The target was the DeoR C-terminal sensor domain-containing protein from Bacillota.

Target sequence: MKKEKTTDIAANLIKDGDTIYLDSGSTCSILFKKILGKKITIYTSNTDIFSVSGEILAEVIILGGKFNPMNSSLSGSLTENLLKNLYFNKSFLGANGIDEKLGVTTPTIEEANKKRLVEEHSDQVYLVCDSSKFHNLSNVKAFDLKDVAIVSDKTDDKISEKVSLIVK

Starting minibinder sequence: MAKRYSPEEAKAGFEAFFARAHRLSEEGKSVEDARALFEELRAKLAAQFPLALPVEAKPSGRGFYFMLRVRRLN

Modelled complex:
Amino acid sequence: MKKEKTTDIAANLIKDGDTIYLDSGSTCSILFKKILGKKITIYTSNTDIFSVSGEILAEVIILGGKFNPMNSSLSGSLTENLLKNLYFNKSFLGANGIDEKLGVTTPTIEEANKKRLVEEHSDQVYLVCDSSKFHNLSNVKAFDLKDVAIVSDKTDDKISEKVSLIVK
Amino acid sequence: MAKRYSPEEAKAGFEAFFARAHRLSEEGKSVEDARALFEELRAKLAAQFPLALPVEAKPSGRGFYFMLRVRRLN
């Protein structure tokens, strides 16, 4: 499965002691389930943790805001105010579209603002998305495709020329 | 084992909580109003999870912002 391979790779990038940001979305929700057994701190806008059973060693801090049931996400000015005072050594973000020229795109301004703030407040950003997002565009630009890495199931020549693309 | 909310029911309960808490914040309600809501939710769901669900609400201008911390109790 594209998302299982992608999230297995991303999970291996996360080590005990990390403080991370974890985005919402179906790919990041799968990753969420794989990393709760690690001794890490997770700041997240993702509300899918409550469908998880089993042991949780991670400390999970869910950032309040406006709830969007369509993608199990918290966003908006309250979430953004919390993010402005936070820093992460690693951040794992979803994307709706990745284009080598136009960057990382998402459907709404609120999601774009959230992703942009996280990108600006992270030592290393990982985009965790399967290859179906390559060369696609959504309505709002979050940030440029630079100084980030992409974790995916598949290589792509144009994307690899811009940023690190991790497929294994 | 005792009957509890399923993971899906727990998720729906927390999602309803976030929606209500956000509405209270937009209406300029006090941190104390949010704290009561948080305690109500915590009490309903705590028996289903082996982990504590401490909740923090803090003032922010006219309203408040909140965080939900999920961690194992001592």

All structures and binding outcomes described here were predicted by computation, and none was measured.

The first variant carried A10T, in the binder's first helix, and ranked about level with the starting sequence, which remained the working design. Alanine and threonine both only grazed the target's Phe50, and a new contact between the binder's Lys11 and the target's Ser51 brought no evident benefit.

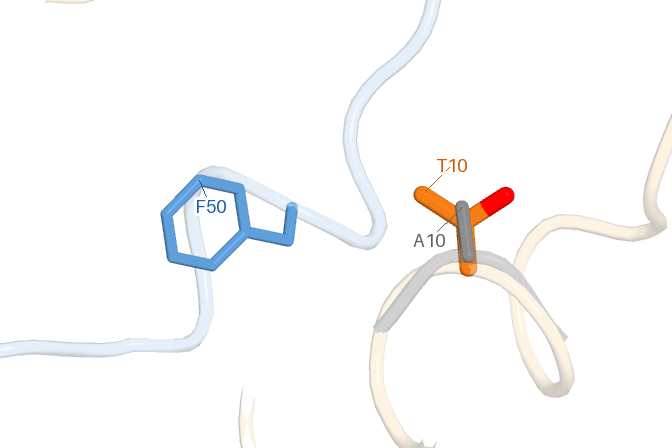
A10T beside target Phe50, with the old side chain in gray, the new one in orange and the target in blue. Each close-up shows one of several predicted models, with close polar atoms joined by dashes; only those that persist from model to model count as bonds in the text.

P54L, in the binder's first strand, gave a large predicted gain and became the working design. Neither proline nor leucine made steady contact with the target, so the interface does not explain it. Proline lacks a backbone NH and fits poorly in most strands, so leucine may have helped the binder's own fold.

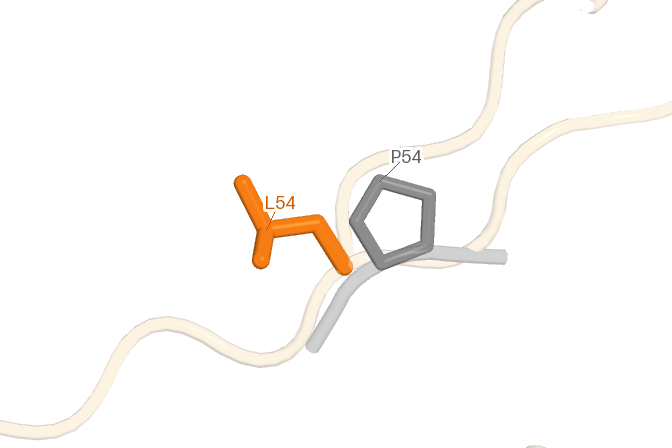
P54L, with no target residue near enough to be drawn.

A19Q in the first helix, S60D in a loop and M67L in the second strand together scored above the working design, and all three were carried forward. Gln19 rested against the target's Phe67, which alanine had scarcely reached. Asp60 gave up a marginal contact with target Leu78, while Leu67 kept target Ile61 and Leu63 but lost Leu82. The longer reach of Gln19 is a plausible source of the gain, though no variant isolated it.

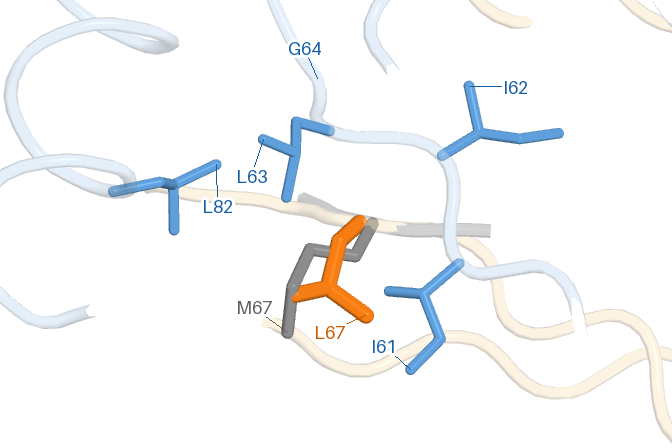
M67L with target Ile61, Leu63 and Leu82.

With H22Y, in the first helix, predicted affinity was essentially unchanged, and histidine stayed. Both rings lay against the target's Gly65, Lys66 and Leu78, so the larger one apparently found nothing more to use.

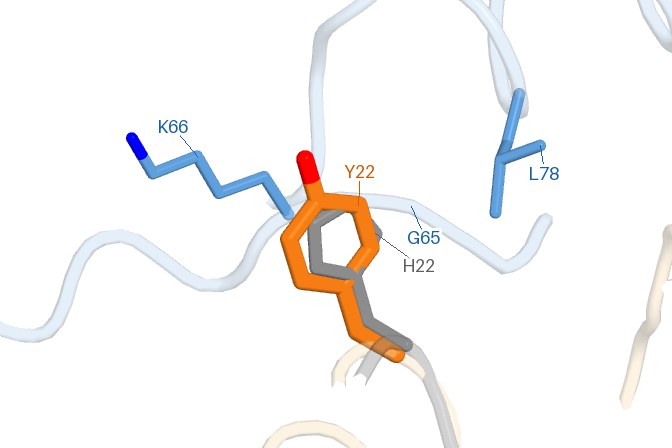
H22Y with target Gly65, Lys66 and Leu78.

Pairing the loop mutation K58I with R72K in the second strand produced a large predicted loss. Arg72 had lain along the target's Leu57 and Ala58 and hydrogen-bonded to the Leu57 backbone, whereas lysine only brushed that loop. Position 58 was peripheral with either residue, and the binder's His22 and Phe66 both lost target Leu78. Arginine's guanidinium may hold backbone carbonyls better than lysine's amine does, but either mutation could have been responsible.

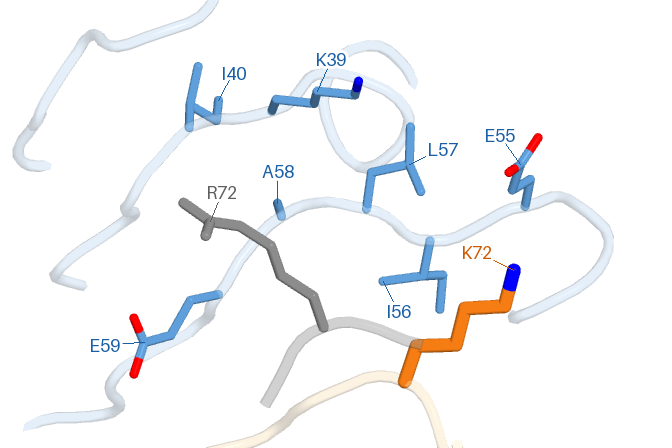
R72K beside the target stretch from Glu55 to Glu59.

A variant with F66V, L68F and R69P, all in the second strand, ranked far lower than the working design. Val66 kept the backbone hydrogen bond to the target's Gly64 but lost the ring's packing against Gly64 and Leu78. Pro69 gave up arginine's salt bridge to target Glu59, and may also have strained a strand that pairs with the target through its backbone. Phe68 added packing against target Ile62, which did not rescue the combination.

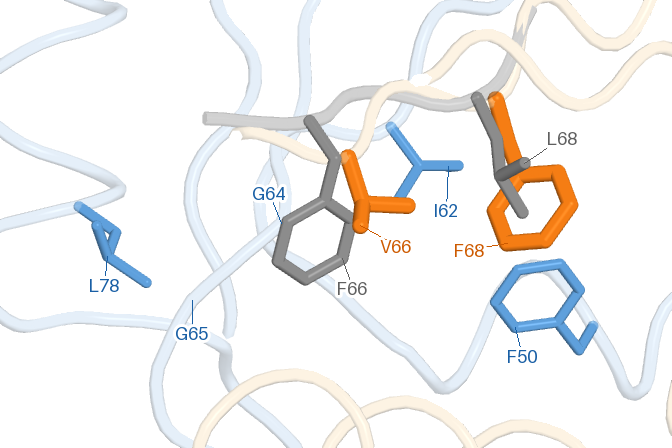
F66V and L68F with target Phe50, Ile62, Gly64 and Leu78.

Combining F18W in the first helix with Y65M and F66Y in the second strand gave what was expected to be a much weaker binder. Phe18 had sat among the target's Thr47, Ile62, Gly64 and Leu74, and tryptophan traded Gly64 for Phe67. Met65 lost target Leu78, as did Tyr66, although the latter gained a hydrogen bond to the backbone of target Gly65. The salt bridge from binder Lys11 to target Asp48 also disappeared, suggesting that the bulkier rings shifted the helix.

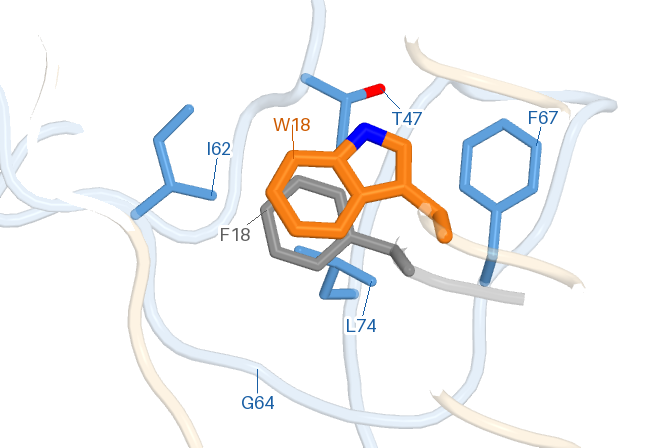
F18W among target Thr47, Ile62, Gly64, Phe67 and Leu74.

Next came E15S in the first helix, F49L in the first strand and Y65N in the second, which scored far below the working design. Ser15 still met the target's Phe67, and Leu49 picked up target Phe50. Tyr65, however, had spread across Leu78, Asn81 and Leu82 on a target helix, and asparagine retained only Leu82. Removing that aromatic cover from two leucines is a likely cause, though it was not tested alone.

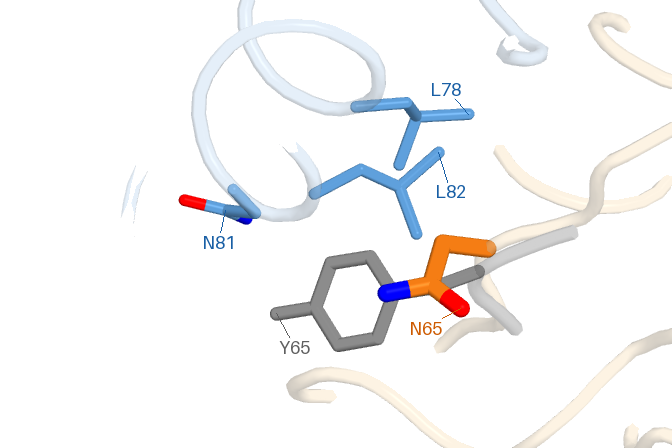
Y65N with target Leu78, Asn81 and Leu82.

Predicted affinity was lower for the second-strand pair F66S and V70N. Ser66 kept only its backbone bond to the target's Gly64. Val70 had leaned on target Phe50, whereas asparagine lay against target Glu59 and Val60 and hydrogen-bonded to the backbone of Ala58 and Val60. The added polar bonds apparently did not repay the hydrophobic packing lost at the two sites.

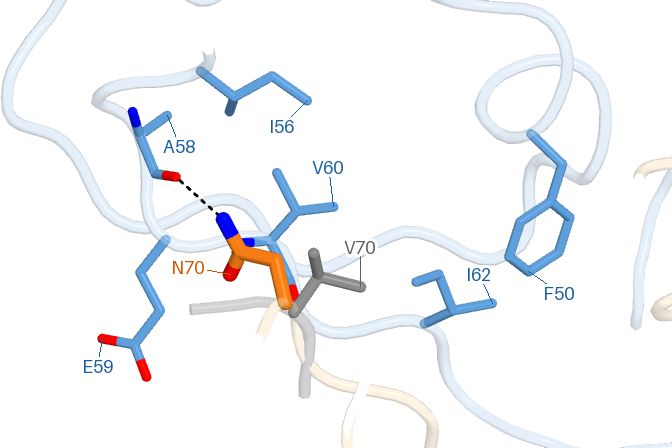
V70N with target Phe50, Ala58, Glu59 and Val60.

P7L in the first helix, together with F66T, brought a large predicted loss. Pro7 had rested on the target's Ser51 and Val52, and leucine met Phe50 instead. Thr66 lost both the ring's packing and the backbone hydrogen bond to target Gly64, which suggests that this end of the strand pairing had loosened.

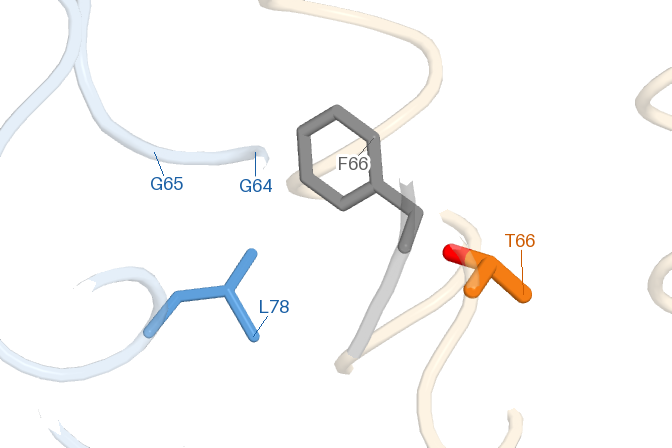
F66T with target Gly64, Gly65 and Leu78.

The variant carrying P7Y and K11L in the first helix and L67V in the second strand ranked far lower. Lys11 had formed a salt bridge with the target's Asp48 and a hydrogen bond with its Ser72. Leucine could make neither and lay against target Phe50 and Phe67. Tyr7 kept target Ser51 but lost Val52, while Val67 added target Leu82. The missing polar contacts may have mattered, but the three effects could not be separated.

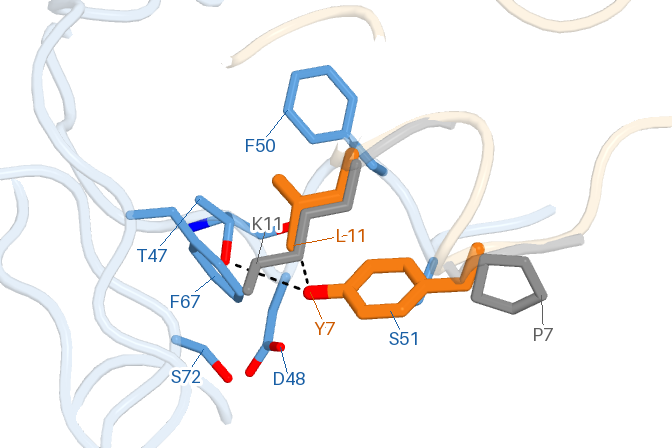
P7Y and K11L, with the old binder laid onto the new pose, near target Asp48, Phe50, Ser51, Phe67 and Ser72.

With F18L, F66Y and R72P, predicted affinity was much lower. In the helix, Leu18 lost the target's Ile62 and Gly64 and picked up Phe67. In the strand, Tyr66 again lacked the contact with target Leu78, and Pro72 touched target Ile56 but could not replace arginine's hydrogen bond to the Leu57 backbone. Both a smaller and a larger residue at position 18 had now fared poorly, but each came with F66Y, leaving the blame uncertain.

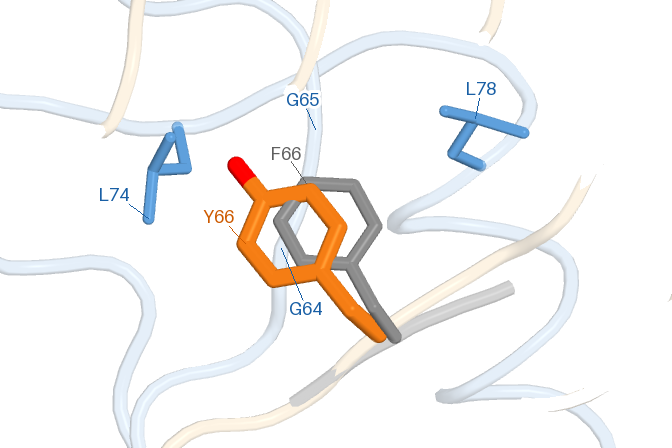
F66Y with target Gly64, Gly65, Leu74 and Leu78.

F64E and F66I, both in the second strand, scored far below the working design. Glu64 engaged the target more than phenylalanine had, touching Leu78 and hydrogen-bonding to Asn81. Ile66 kept the backbone bond to target Gly64 but lost the packing on Gly64 and Leu78. Hydrophobicity alone seemed insufficient at position 66, perhaps because a flat ring can lie over a glycine as a branched side chain cannot.

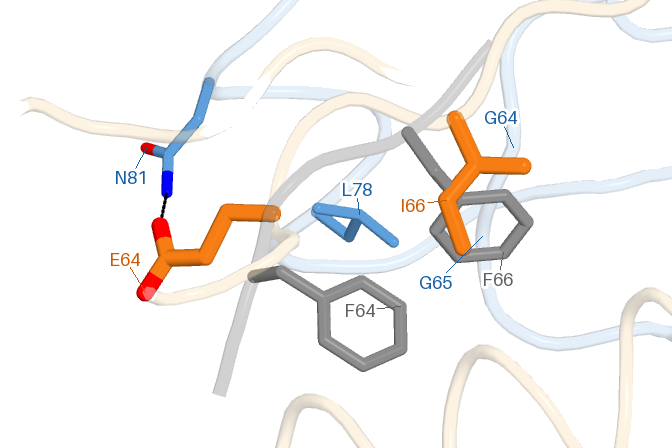
F66I and F64E with target Gly64, Gly65, Leu78 and Asn81.

R69Y, alone in the second strand, gave a large predicted loss. Arginine had lain across the target's Glu59 and Ile61 and formed a salt bridge with the glutamate. Tyrosine kept only Ile61, and the binder's Phe66 also slipped off target Leu78. This pointed to Glu59 as a partner worth keeping.

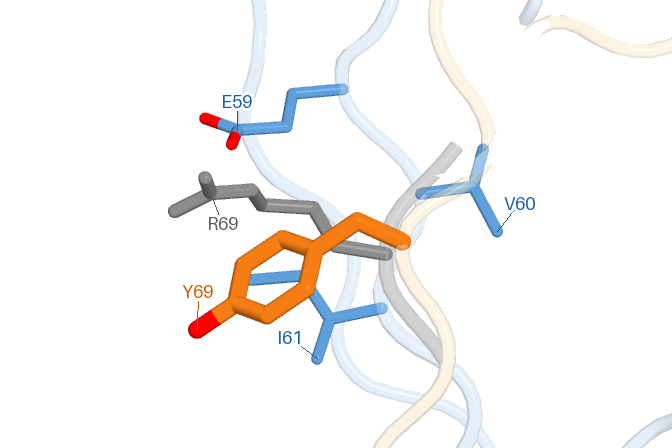
R69Y with target Glu59, Val60 and Ile61.

R69N, at the same position, ranked about even with the working design, which kept its arginine. Asparagine lost the salt bridge and target Ile61, yet still touched target Glu59 and hydrogen-bonded to it. Set beside the tyrosine and proline variants, this suggested that a polar interaction with Glu59 mattered more than positive charge itself.

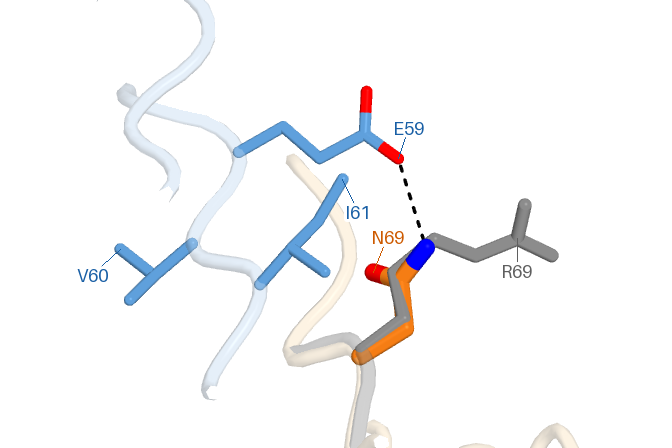
R69N with target Glu59, Val60 and Ile61.

The variant with P50I in the first strand and L67M in the second was expected to be a stronger binder, and it became the working design. Restoring methionine recovered the target's Leu82 while keeping Ile61 and Leu63. Position 50 had no steady target contact before or after, so any benefit there may have come from relieving the strand of another proline. Elsewhere, binder Glu15 gained a hydrogen bond to target Thr47, and binder Arg72 one to the backbone of target Gly54. Neither mutation could be given sole credit.

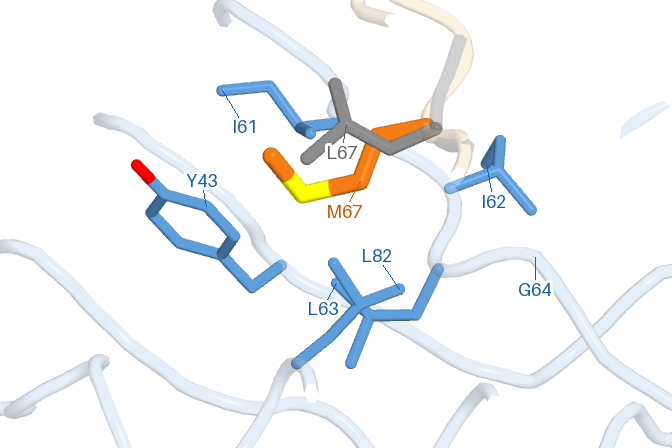
L67M with target Tyr43, Ile61, Leu63 and Leu82.

E15Q and H22Q in the first helix, combined with L68F in the second strand, ranked lower than this new working design. Gln22 added a hydrogen bond to the backbone of the target's Lys66, and Phe68 settled against target Phe50 and Ile62. However, Gln15 lost the bond to target Thr47, and the binder's Arg72 and Asn74 let go of target Gly54 and Glu55, respectively. Those losses may have outweighed the additions.

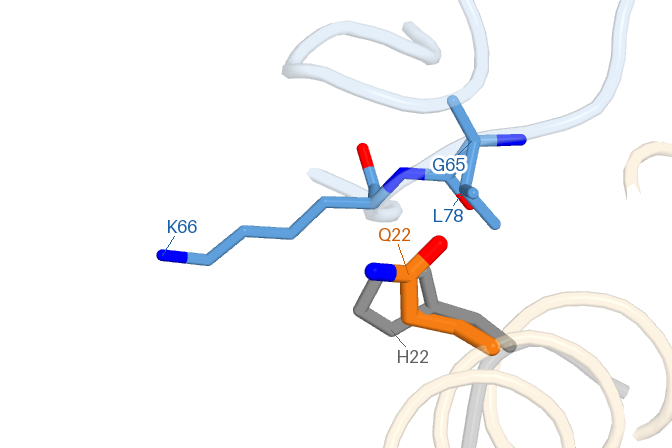
H22Q with target Gly65, Lys66 and Leu78.

E15Y, in the first helix, left predicted affinity about where it was and was not kept. Tyrosine stayed on the target's Phe67 and exchanged the Thr47 hydrogen bond for packing against Phe50, while binder Lys11 lost its salt bridge to target Asp48. Added aromatic contact may have roughly balanced the polar losses.

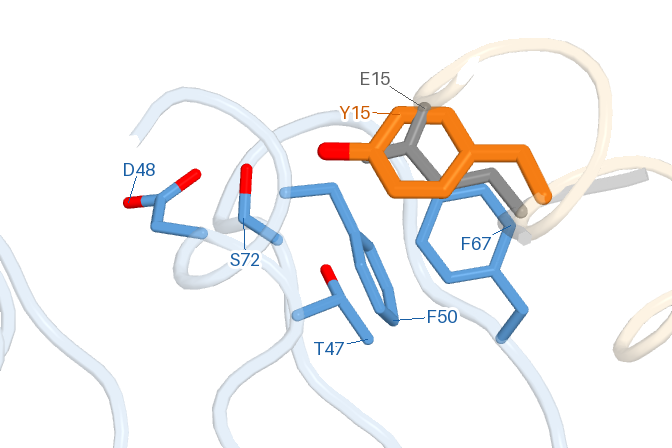
E15Y with target Thr47, Asp48, Phe50, Phe67 and Ser72.

The best design overall was the one produced by P50I and L67M. It ranked far higher than the start and had a confidently predicted interface. It differed from the starting sequence by A19Q, P50I, P54L and S60D, position 67 having returned to methionine.

Final sequence: MAKRYSPEEAKAGFEAFFQRAHRLSEEGKSVEDARALFEELRAKLAAQFILALLVEAKPDGRGFYFMLRVRRLN

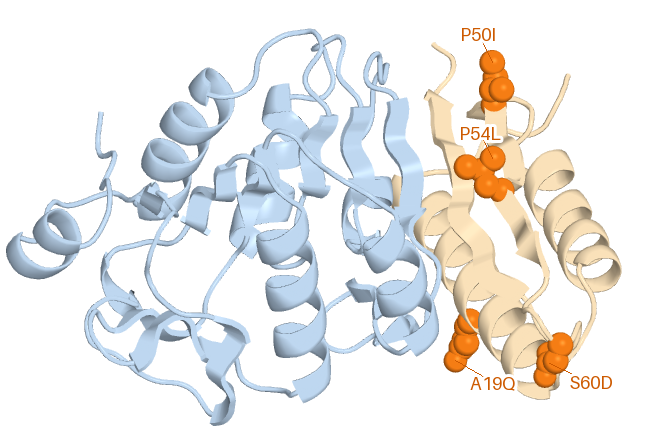
The final complex, with the target in pale blue, the binder in pale orange and the side chains that differ from the start as orange spheres.

Against this target, the predictions favored a binder strand paired through the backbone of residues 66, 68 and 70 with the target's Gly64, Ile62 and Val60. Along it, they favored aromatic Tyr65 over the target's Leu78 and Leu82, Phe66 over its Gly64 and Leu78, a long hydrophobic residue such as Met67 across its Ile61, Leu63 and Leu82, and nonpolar Val70 against its Phe50. Position 69 did best with a polar partner for target Glu59, either arginine or asparagine, and position 72 with an arginine reaching the target's loop backbone. On the binder's helix, Phe14 and Phe18 covered the hydrophobic surface around target Phe50 and Lys11 paired with target Asp48, while position 10 tolerated threonine and positions 15 and 22 tolerated tyrosine.

The predictions disfavored tyrosine at position 69 and proline in the strands, most clearly at position 54, away from the interface. Every variant that replaced the binder's Pro7, Phe18, Tyr65, Phe66 or Arg72 also ranked lower, though always with other mutations present. On that evidence, they favored keeping these residues over trading their contacts for new hydrogen bonds nearby.